The site considered here, on the enamine deaminase RidA from Nesterenkonia, poses a problem of mixed chemistry. A helix with both nonpolar and acidic side chains lies near strands and loops bearing charges of either sign, so a binder must cover greasy patches while finding partners for the polar groups it takes out of water. All structures and binding effects described here came from computation, not experiment.

Target sequence: MKHTRIRPFNTKDTYPEQNLDNDLCQAVVANGVVYLRGQVAQDLETRESVGIGDVEAQTVQAMENISLLVTEAGGSIEDIVKVTVYLTDIRYRETVYRVMGRYLRGVHPVSTGLVVEALARPEWLVEIDATAVL

Starting binder, a 91-residue minibinder: SSPLFEELYREVAKEVGVDKDNPDFRKIMEEGLRVFLAKYKELGLDDSPAEYRKKMYRFLKSLAYAFKTQANRGKKTVPRKIIENFVKLAL

Backbone model:
């Protein structure tokens, strides 16, 4: 039984300014579970940051990335059972959950939200880690 | 039908790791192209050649990954609704 890897990449290509060399993946499907890499406001093709200084726009981009990846994995937003939300400031929580909530209306995933000192790039204000079960 | 599609088809197949000569893959990608073109016309888009290529590439790549996922489950097709969703996202 194979794992399906969706959009593999190396950190030297995604984070050229960092001294990293790790082979990673945007999503892996295994045993009916979709493991998504935590999504930030990064365009999946260009790797450019989107919505700098704008946590609402960043949350939209993160959720659009999640929607695309879970669909490539054979599921939909409705299959998301768990989200973990990383914020760089507690003041972003209401905006992030409002935007995310529009995508997840009626879905009822379990959720953990917390504040961290930093994400992998300083311009990223939110990261959303989602898991779906097909 | 077009030289652009044939170029992107080969590029995407290689990138995603699907056999370009797989007839089921070819069939799905051609069906996807027809849906893409119909929606593109419906929306009245008039992109530059670079933007048109970018949209088609993004669409075909997503469709190819969806095919790979389905193929790993023993399926030969991608549901039409999924194809339509990818077109909507790309356009």
């Amino acid at each position: 039984m194979k794992h399906t890897r969706i959009r593999p990449f190396n950190t030297k290509d995604t984070y050229p300014e960092q001294n990293l060399d790790n082979d990673l993946c945007q999503a892996v499907v295994a045993n009916g579970v979709v493991y998504l890499r935590g999504q930030v406001a990064q365009d999946l093709e260009t790797r450019e940051s989107v919505g700098i200084g704008d946590v609402e726009a960043q949350t939209v981009q993160a959720m659009e990335n999640i929607s695309l990846l879970v669909t490539e994995a054979g599921g939909s937003i409705e299959d998301i059972v768990k989200v973990t939300v990383y914020l760089t400031d507690i003041r972003y929580r209401e905006t992030v959950y409002r935007v995310m909530g529009r995508y997840l209306r009626g879905v009822h995933p379990v959720s953990t939200g917390l504040v961290v000192e930093a994400l992998a790039r300083p311009e990223w204000l939110v990261e959303i880690d989602a898991t779906a079960v097909l | 039908s077009s030289p652009l599609f044939e170029e992107l088809y080969r590029e995407v197949a290689k990138e995603v790791g699907v056999d370009k000569d797989n007839p089921d893959f070819r069939k799905i990608m051609e069906e996807g192209l027809r849906v893409f073109l119909a929606k593109y016309k419906e929306l009245g888009l008039d992109d530059s050649p670079a933007e048109y290529r970018k949209k088609m590439y993004r669409f075909l790549k997503s469709l190819a990954y969806a095919f790979k996922t389905q193929a790993n489950r023993g399926k030969k097709t991608v549901p039409r609704k999924i194809i339509e969703n990818f077109v909507k996202l790309a356009l």

The binder began with two helices against the site. From helix 3, R58 and K61 formed salt bridges with target D43 and E45, S62 and Y65 engaged target R7 and E72, and T69, N72 and R73 added hydrogen bonds. From helix 4, I82, F86 and L89 covered the target helix around L68 and T71.

## Mutant 1: positions 66 and 89

A66->K with L89->I was predicted to bind much more weakly than the starting design. In helix 3, A66 had only grazed target E72, whereas lysine hydrogen-bonded to the backbone of target T71. I89 kept leucine's contact with target L68, but binder K61 lost its packing against target E45. The new hydrogen bond may not have repaid the cost of confining a long, charged side chain.

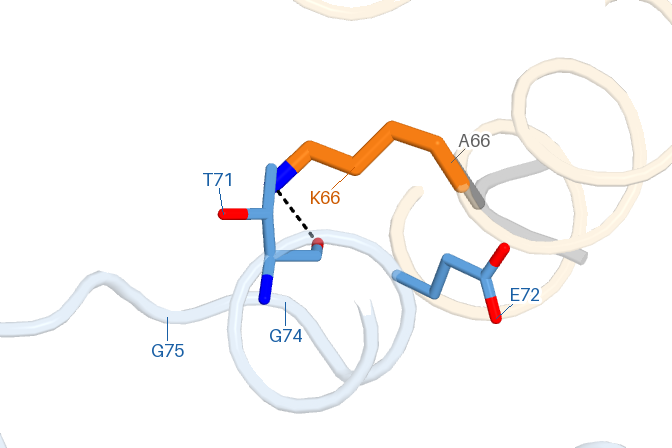
A66->K near target T71, E72 and G74, with the old side chain gray, the new one orange and target residues blue. Throughout, dashed lines are the polar contacts of just the one model drawn; only those that persist from model to model count as bonds in the text.

## Mutant 2: positions 61 and 70

The predicted effect of K61->Q and Q70->F was strongly negative, and no reliable binding arrangement emerged. Glutamine could not reproduce the salt bridge from K61 to target E45, which perhaps outweighed any relief of repulsion from target R7. Phenylalanine, meanwhile, added bulk where Q70 had just brushed target G74.

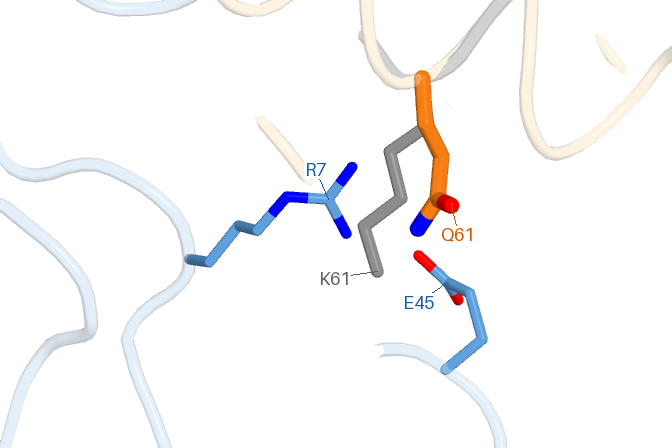
K61->Q overlaid on the earlier pose, beside target R7 and E45.

## Mutant 3: positions 61 and 65

Pairing K61->Q with Y65->I was predicted to be highly damaging, and the binder's placement was uncertain. Y65 had rested against target I6, R7 and E72 and hydrogen-bonded to the R7 backbone. Isoleucine lacks both ring and hydroxyl, but its effect could not be separated from the loss of charge at 61.

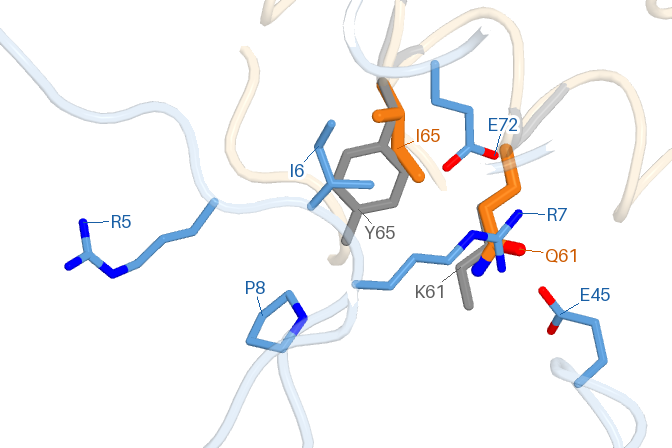
Y65->I and K61->Q superimposed on the earlier pose, with target I6, R7, E45 and E72.

## Mutant 4: positions 86 and 89

With F86->Y and L89->I, predicted binding was far weaker, and the complex could not be modelled with confidence. F86 had lain across target L68, T71 and E72, with L89 also on L68. An added hydroxyl needs room and a partner, and isoleucine branches closer to the backbone than leucine; either might have disturbed this patch.

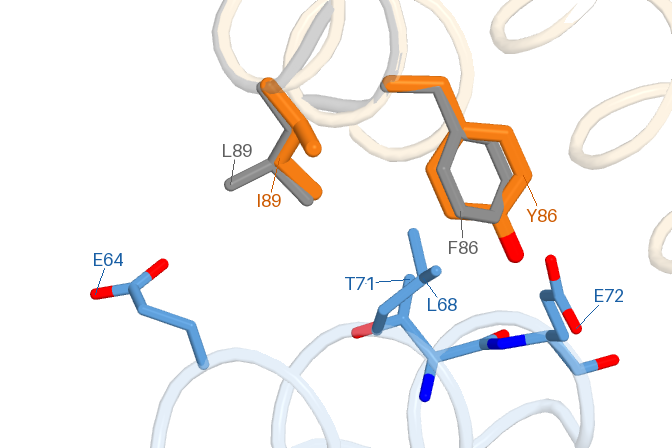
F86->Y and L89->I placed on the earlier pose, against target L68, T71 and E72.

## Mutant 5: positions 58 and 65

R58->K with Y65->W had a large negative predicted effect. Lysine kept the charge but lost arginine's salt bridge to target D43. Tryptophan spread further along the target strand, reaching R5 and P8, yet gave up the hydrogen bond to the R7 backbone. Binder K61, S62 and I82 also lost contacts, suggesting that wider coverage did not make up for a disturbed polar network.

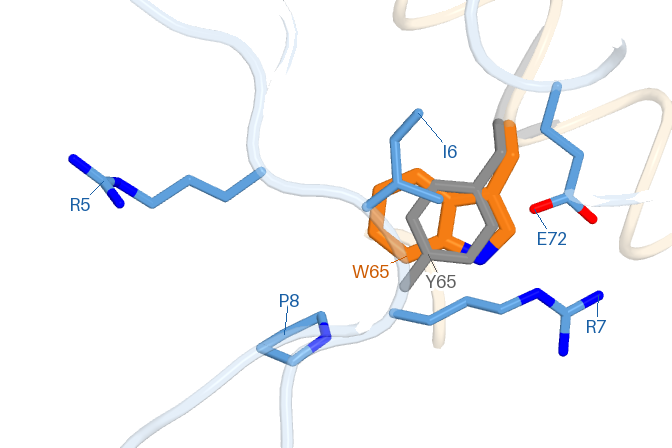
Y65->W beside target R5, I6, R7, P8 and E72.

## Mutant 6: positions 72 and 89

The mutant carrying N72->D and L89->F was predicted to bind more tightly than the start, and it became the best design so far. At the end of the binder's hydrogen-bond network, aspartate retained asparagine's bond to target T4 and added a salt bridge to target K2. Phenylalanine extended the contact at 89 from target L68 to S67. Either charge pairing or broader packing could account for the gain, and both mutations were carried forward.

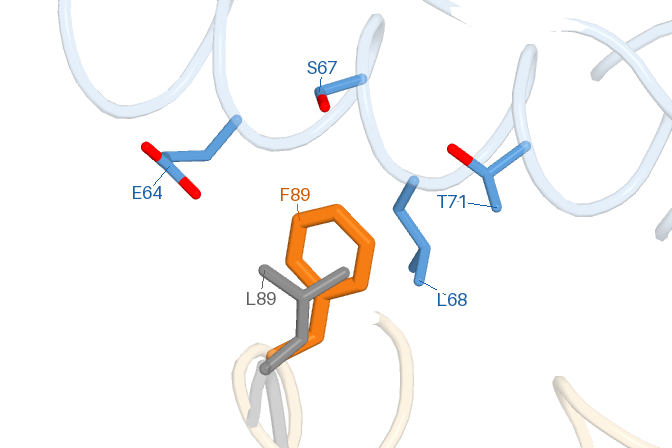
L89->F against target E64, S67, L68 and T71.

## Mutant 7: positions 70 and 86

Q70->Y with F86->Y was predicted to bind far more weakly than mutant 6 and yielded no dependable complex. One tyrosine replaced a marginal contact with target G74, while the other brought a hydroxyl to the patch around target L68 and T71. Without a trustworthy structure, the cause remained open.

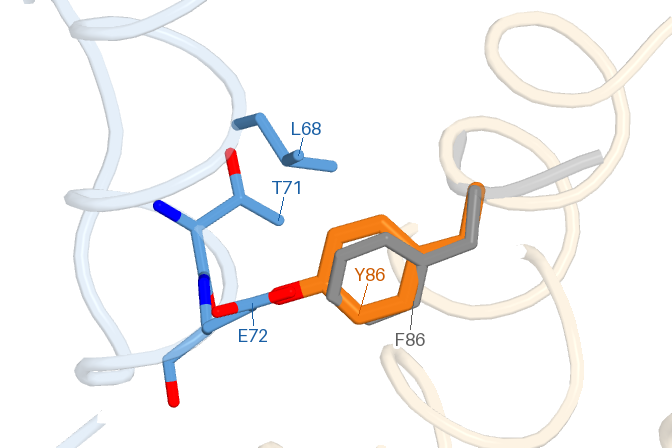
F86->Y overlaid on the earlier pose, near target L68, T71 and E72.

## Mutant 8: positions 58 and 70

Together, R58->K and Q70->E were predicted to be very damaging. Glutamate skimmed target G74 much as glutamine had. K58 again made no salt bridge to target D43, and packing against target E45 faded at both 58 and 61. Arginine's longer reach and broad guanidinium group probably suited this acidic loop better, although the new negative charge at 70 may also have mattered.

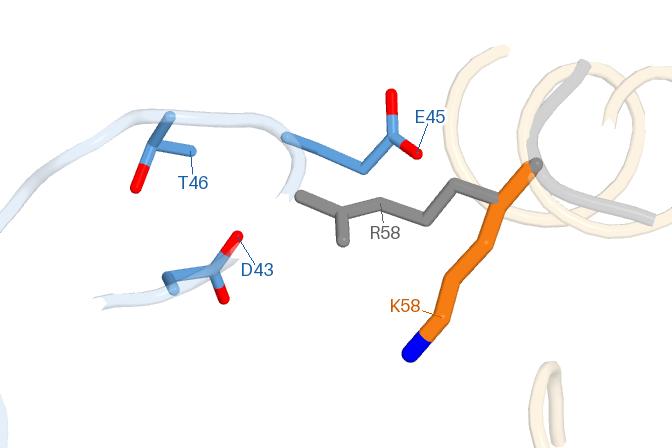
R58->K beside target D43, E45 and T46.

## Mutant 9: positions 70 and 86

For Q70->N with F86->Y, the predicted effect was strongly negative, and the binding mode was unresolved. Merely shortening the amide near target G74 was a mild change. Suspicion therefore fell on tyrosine at 86, which had now fared badly alongside three different mutations, though never alone.

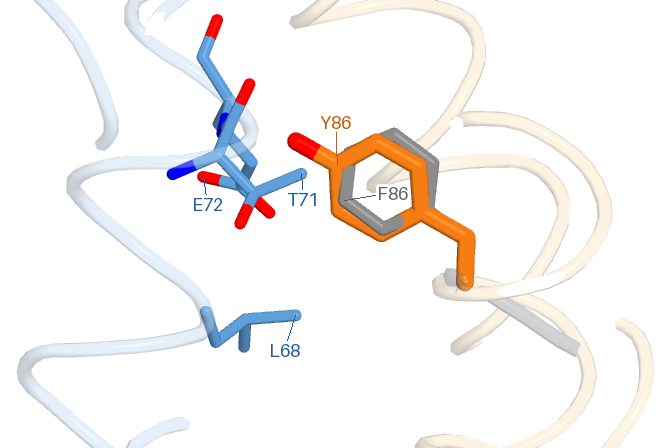
F86->Y set on the earlier pose, facing target L68, T71 and E72.

## Mutant 10: positions 81 and 86

K81->R with F86->L was predicted to be advantageous, displacing mutant 6 as the best design so far. Neither residue at 81 made a lasting target contact. Leucine touched only target T71, giving up L68 and E72; binder I82 shifted from target T71 to G74, and K61 no longer pressed against target R7. A smaller residue at 86 may have let helix 4 settle better with F89 present, but the contacts alone did not explain the gain. Both mutations were kept.

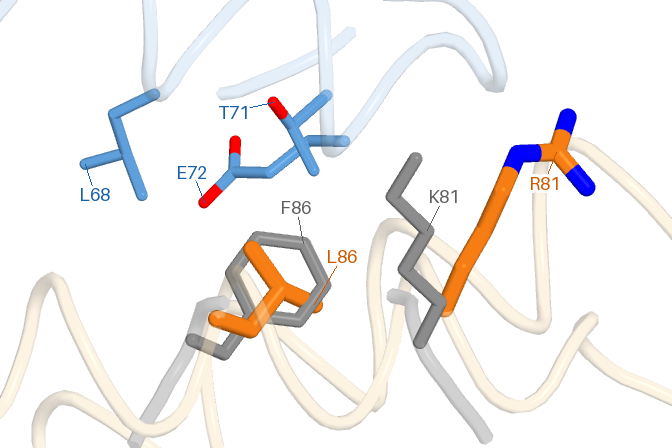
F86->L and K81->R, with target L68, T71 and E72.

## Mutant 11: positions 86 and 89

Relative to mutant 10, L86->N with F89->L was predicted to bind more weakly. Asparagine made only glancing contact with target T71 and E72. L89 still met target S67 and L68 but lacked phenylalanine's reach to T71, and binder S62 lost its hydrogen bond to target R7. Reduced nonpolar cover over T71 was a plausible cause.

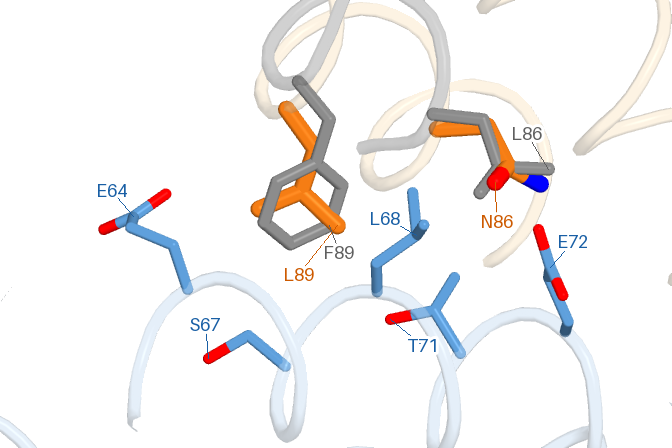
F89->L and L86->N along target S67, L68, T71 and E72.

## Mutant 12: positions 57 and 86

Predicted binding fell sharply with Y57->H and L86->A. Histidine lost tyrosine's faint contact with target E45. Alanine scarcely reached target T71, and binder F89 lost that contact too. Whatever histidine contributed, a methyl group seemed too small to fill leucine's place.

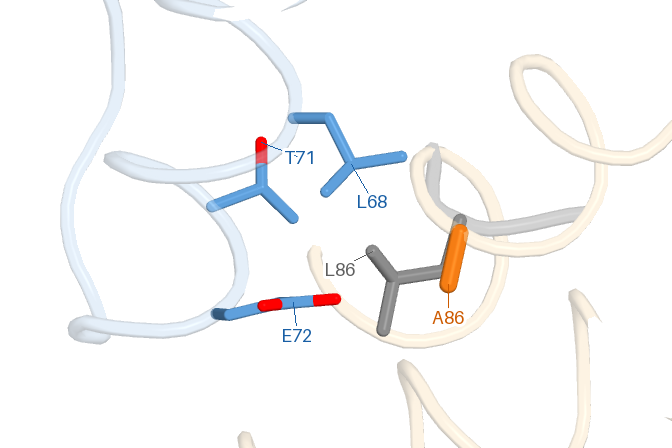
L86->A opposite target L68, T71 and E72.

## Mutant 13: positions 57 and 62

Y57->H combined with S62->F was predicted to weaken binding greatly. H57 again had no stable target contact. Serine had hydrogen-bonded to target R7 and E72, whereas phenylalanine simply leaned on R7 and L68. The R58 salt bridge also vanished, as did packing by binder K61 and K68, as though the ring had pushed helix 3 out of position.

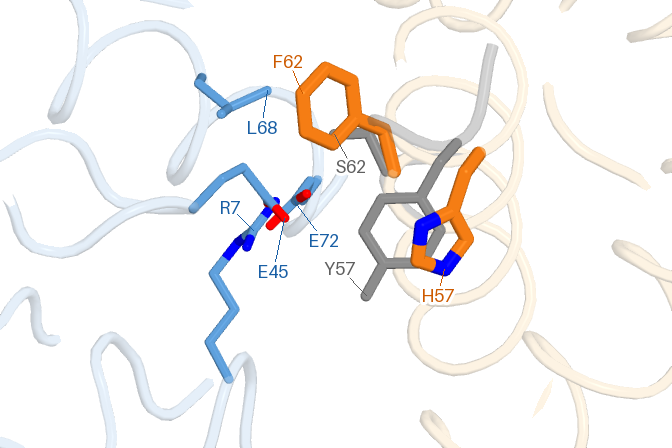
S62->F and Y57->H among target R7, E45, L68 and E72.

## Mutant 14: positions 66 and 73

A66->H and R73->W gave a strongly negative predicted effect. Like lysine earlier, H66 hydrogen-bonded to the backbone of target T71, and it also met G74. Tryptophan traded arginine's light contacts with target A73 and L134 for an equally light one with V29. Binder K61, K68 and I82 all lost packing, so added bulk may have unseated the neighbouring interface.

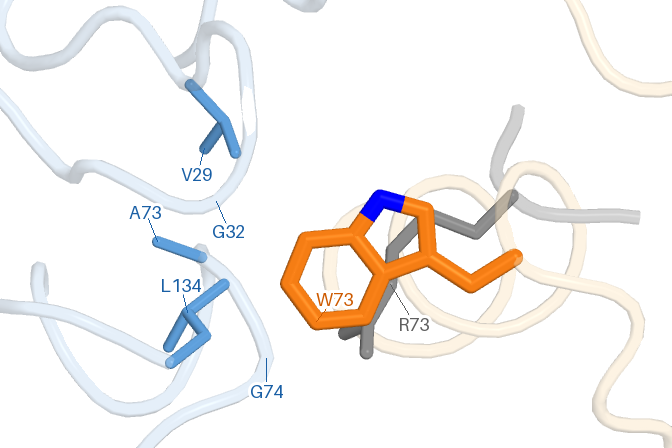
R73->W near target V29, A73, G74 and L134.

## Mutant 15: positions 62 and 85

S62->L with N85->S was predicted to be severely damaging, leaving no credible model of the complex. In helix 4, N85 had been only a peripheral neighbour of target T71. The likelier cause was leucine, which could not supply serine's hydrogen bonds to target R7 and E72.

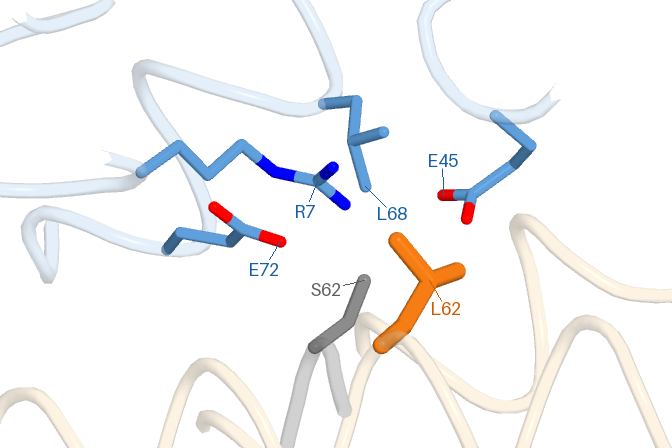
S62->L overlaid on the earlier pose, among target R7, L68 and E72.

## Mutant 16: positions 61 and 62

With K61->H and S62->Q, the binder was predicted to bind much more weakly. Histidine reduced the salt bridge with target E45 to a hydrogen bond. Glutamine, although polar, lay against target L68 without bonding to R7 or E72, and binder F89 lost contact with target T71. Position 62 appeared to need small size as well as polarity.

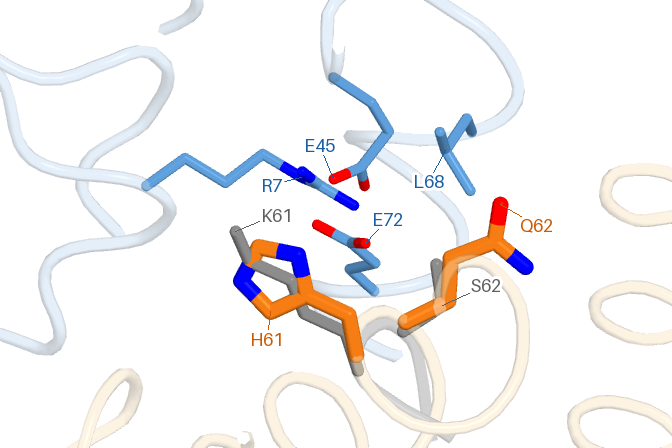
S62->Q and K61->H with target R7, E45, L68 and E72.

## The final design and its site

The best design overall was mutant 10, carrying N72->D, K81->R, F86->L and L89->F. Its interface was modelled with confidence, and it was predicted to bind much more tightly than the start.

Final binder: SSPLFEELYREVAKEVGVDKDNPDFRKIMEEGLRVFLAKYKELGLDDSPAEYRKKMYRFLKSLAYAFKTQADRGKKTVPRRIIENLVKFAL

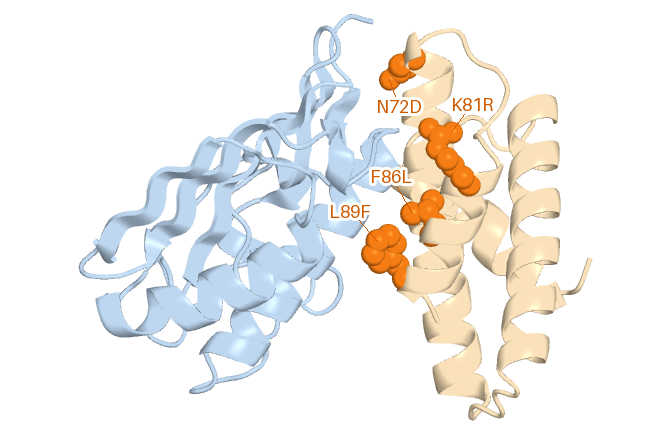
The whole final complex, with the target pale blue, the binder pale orange and side chains differing from the start as orange spheres.

Since mutations came in pairs, preferences at single positions remained inferences. On binder helix 3, the predictions favored R58 and K61 opposite acidic target D43 and E45, a small hydroxyl at 62 for target R7 and E72, and tyrosine at 65 to combine packing with a backbone hydrogen bond. T69 bonded to the backbone of target E72, while K68 and D72 held target T4; the salt bridge from D72 to target K2 did not persist in the final model. On helix 4, they favored nonpolar cover for the target surface from S67 to G74, supplied by I82, a medium-sized leucine at 86 and an aromatic ring at 89.

The predictions weighed against lysine at 58, losing the charge at 61, enlarging 62 or 66, and putting tyrosine, asparagine or alanine at 86. Throughout, they favored reshaping the nonpolar face of helix 4 while preserving the charge pairs and hydrogen bonds around positions 58 to 65.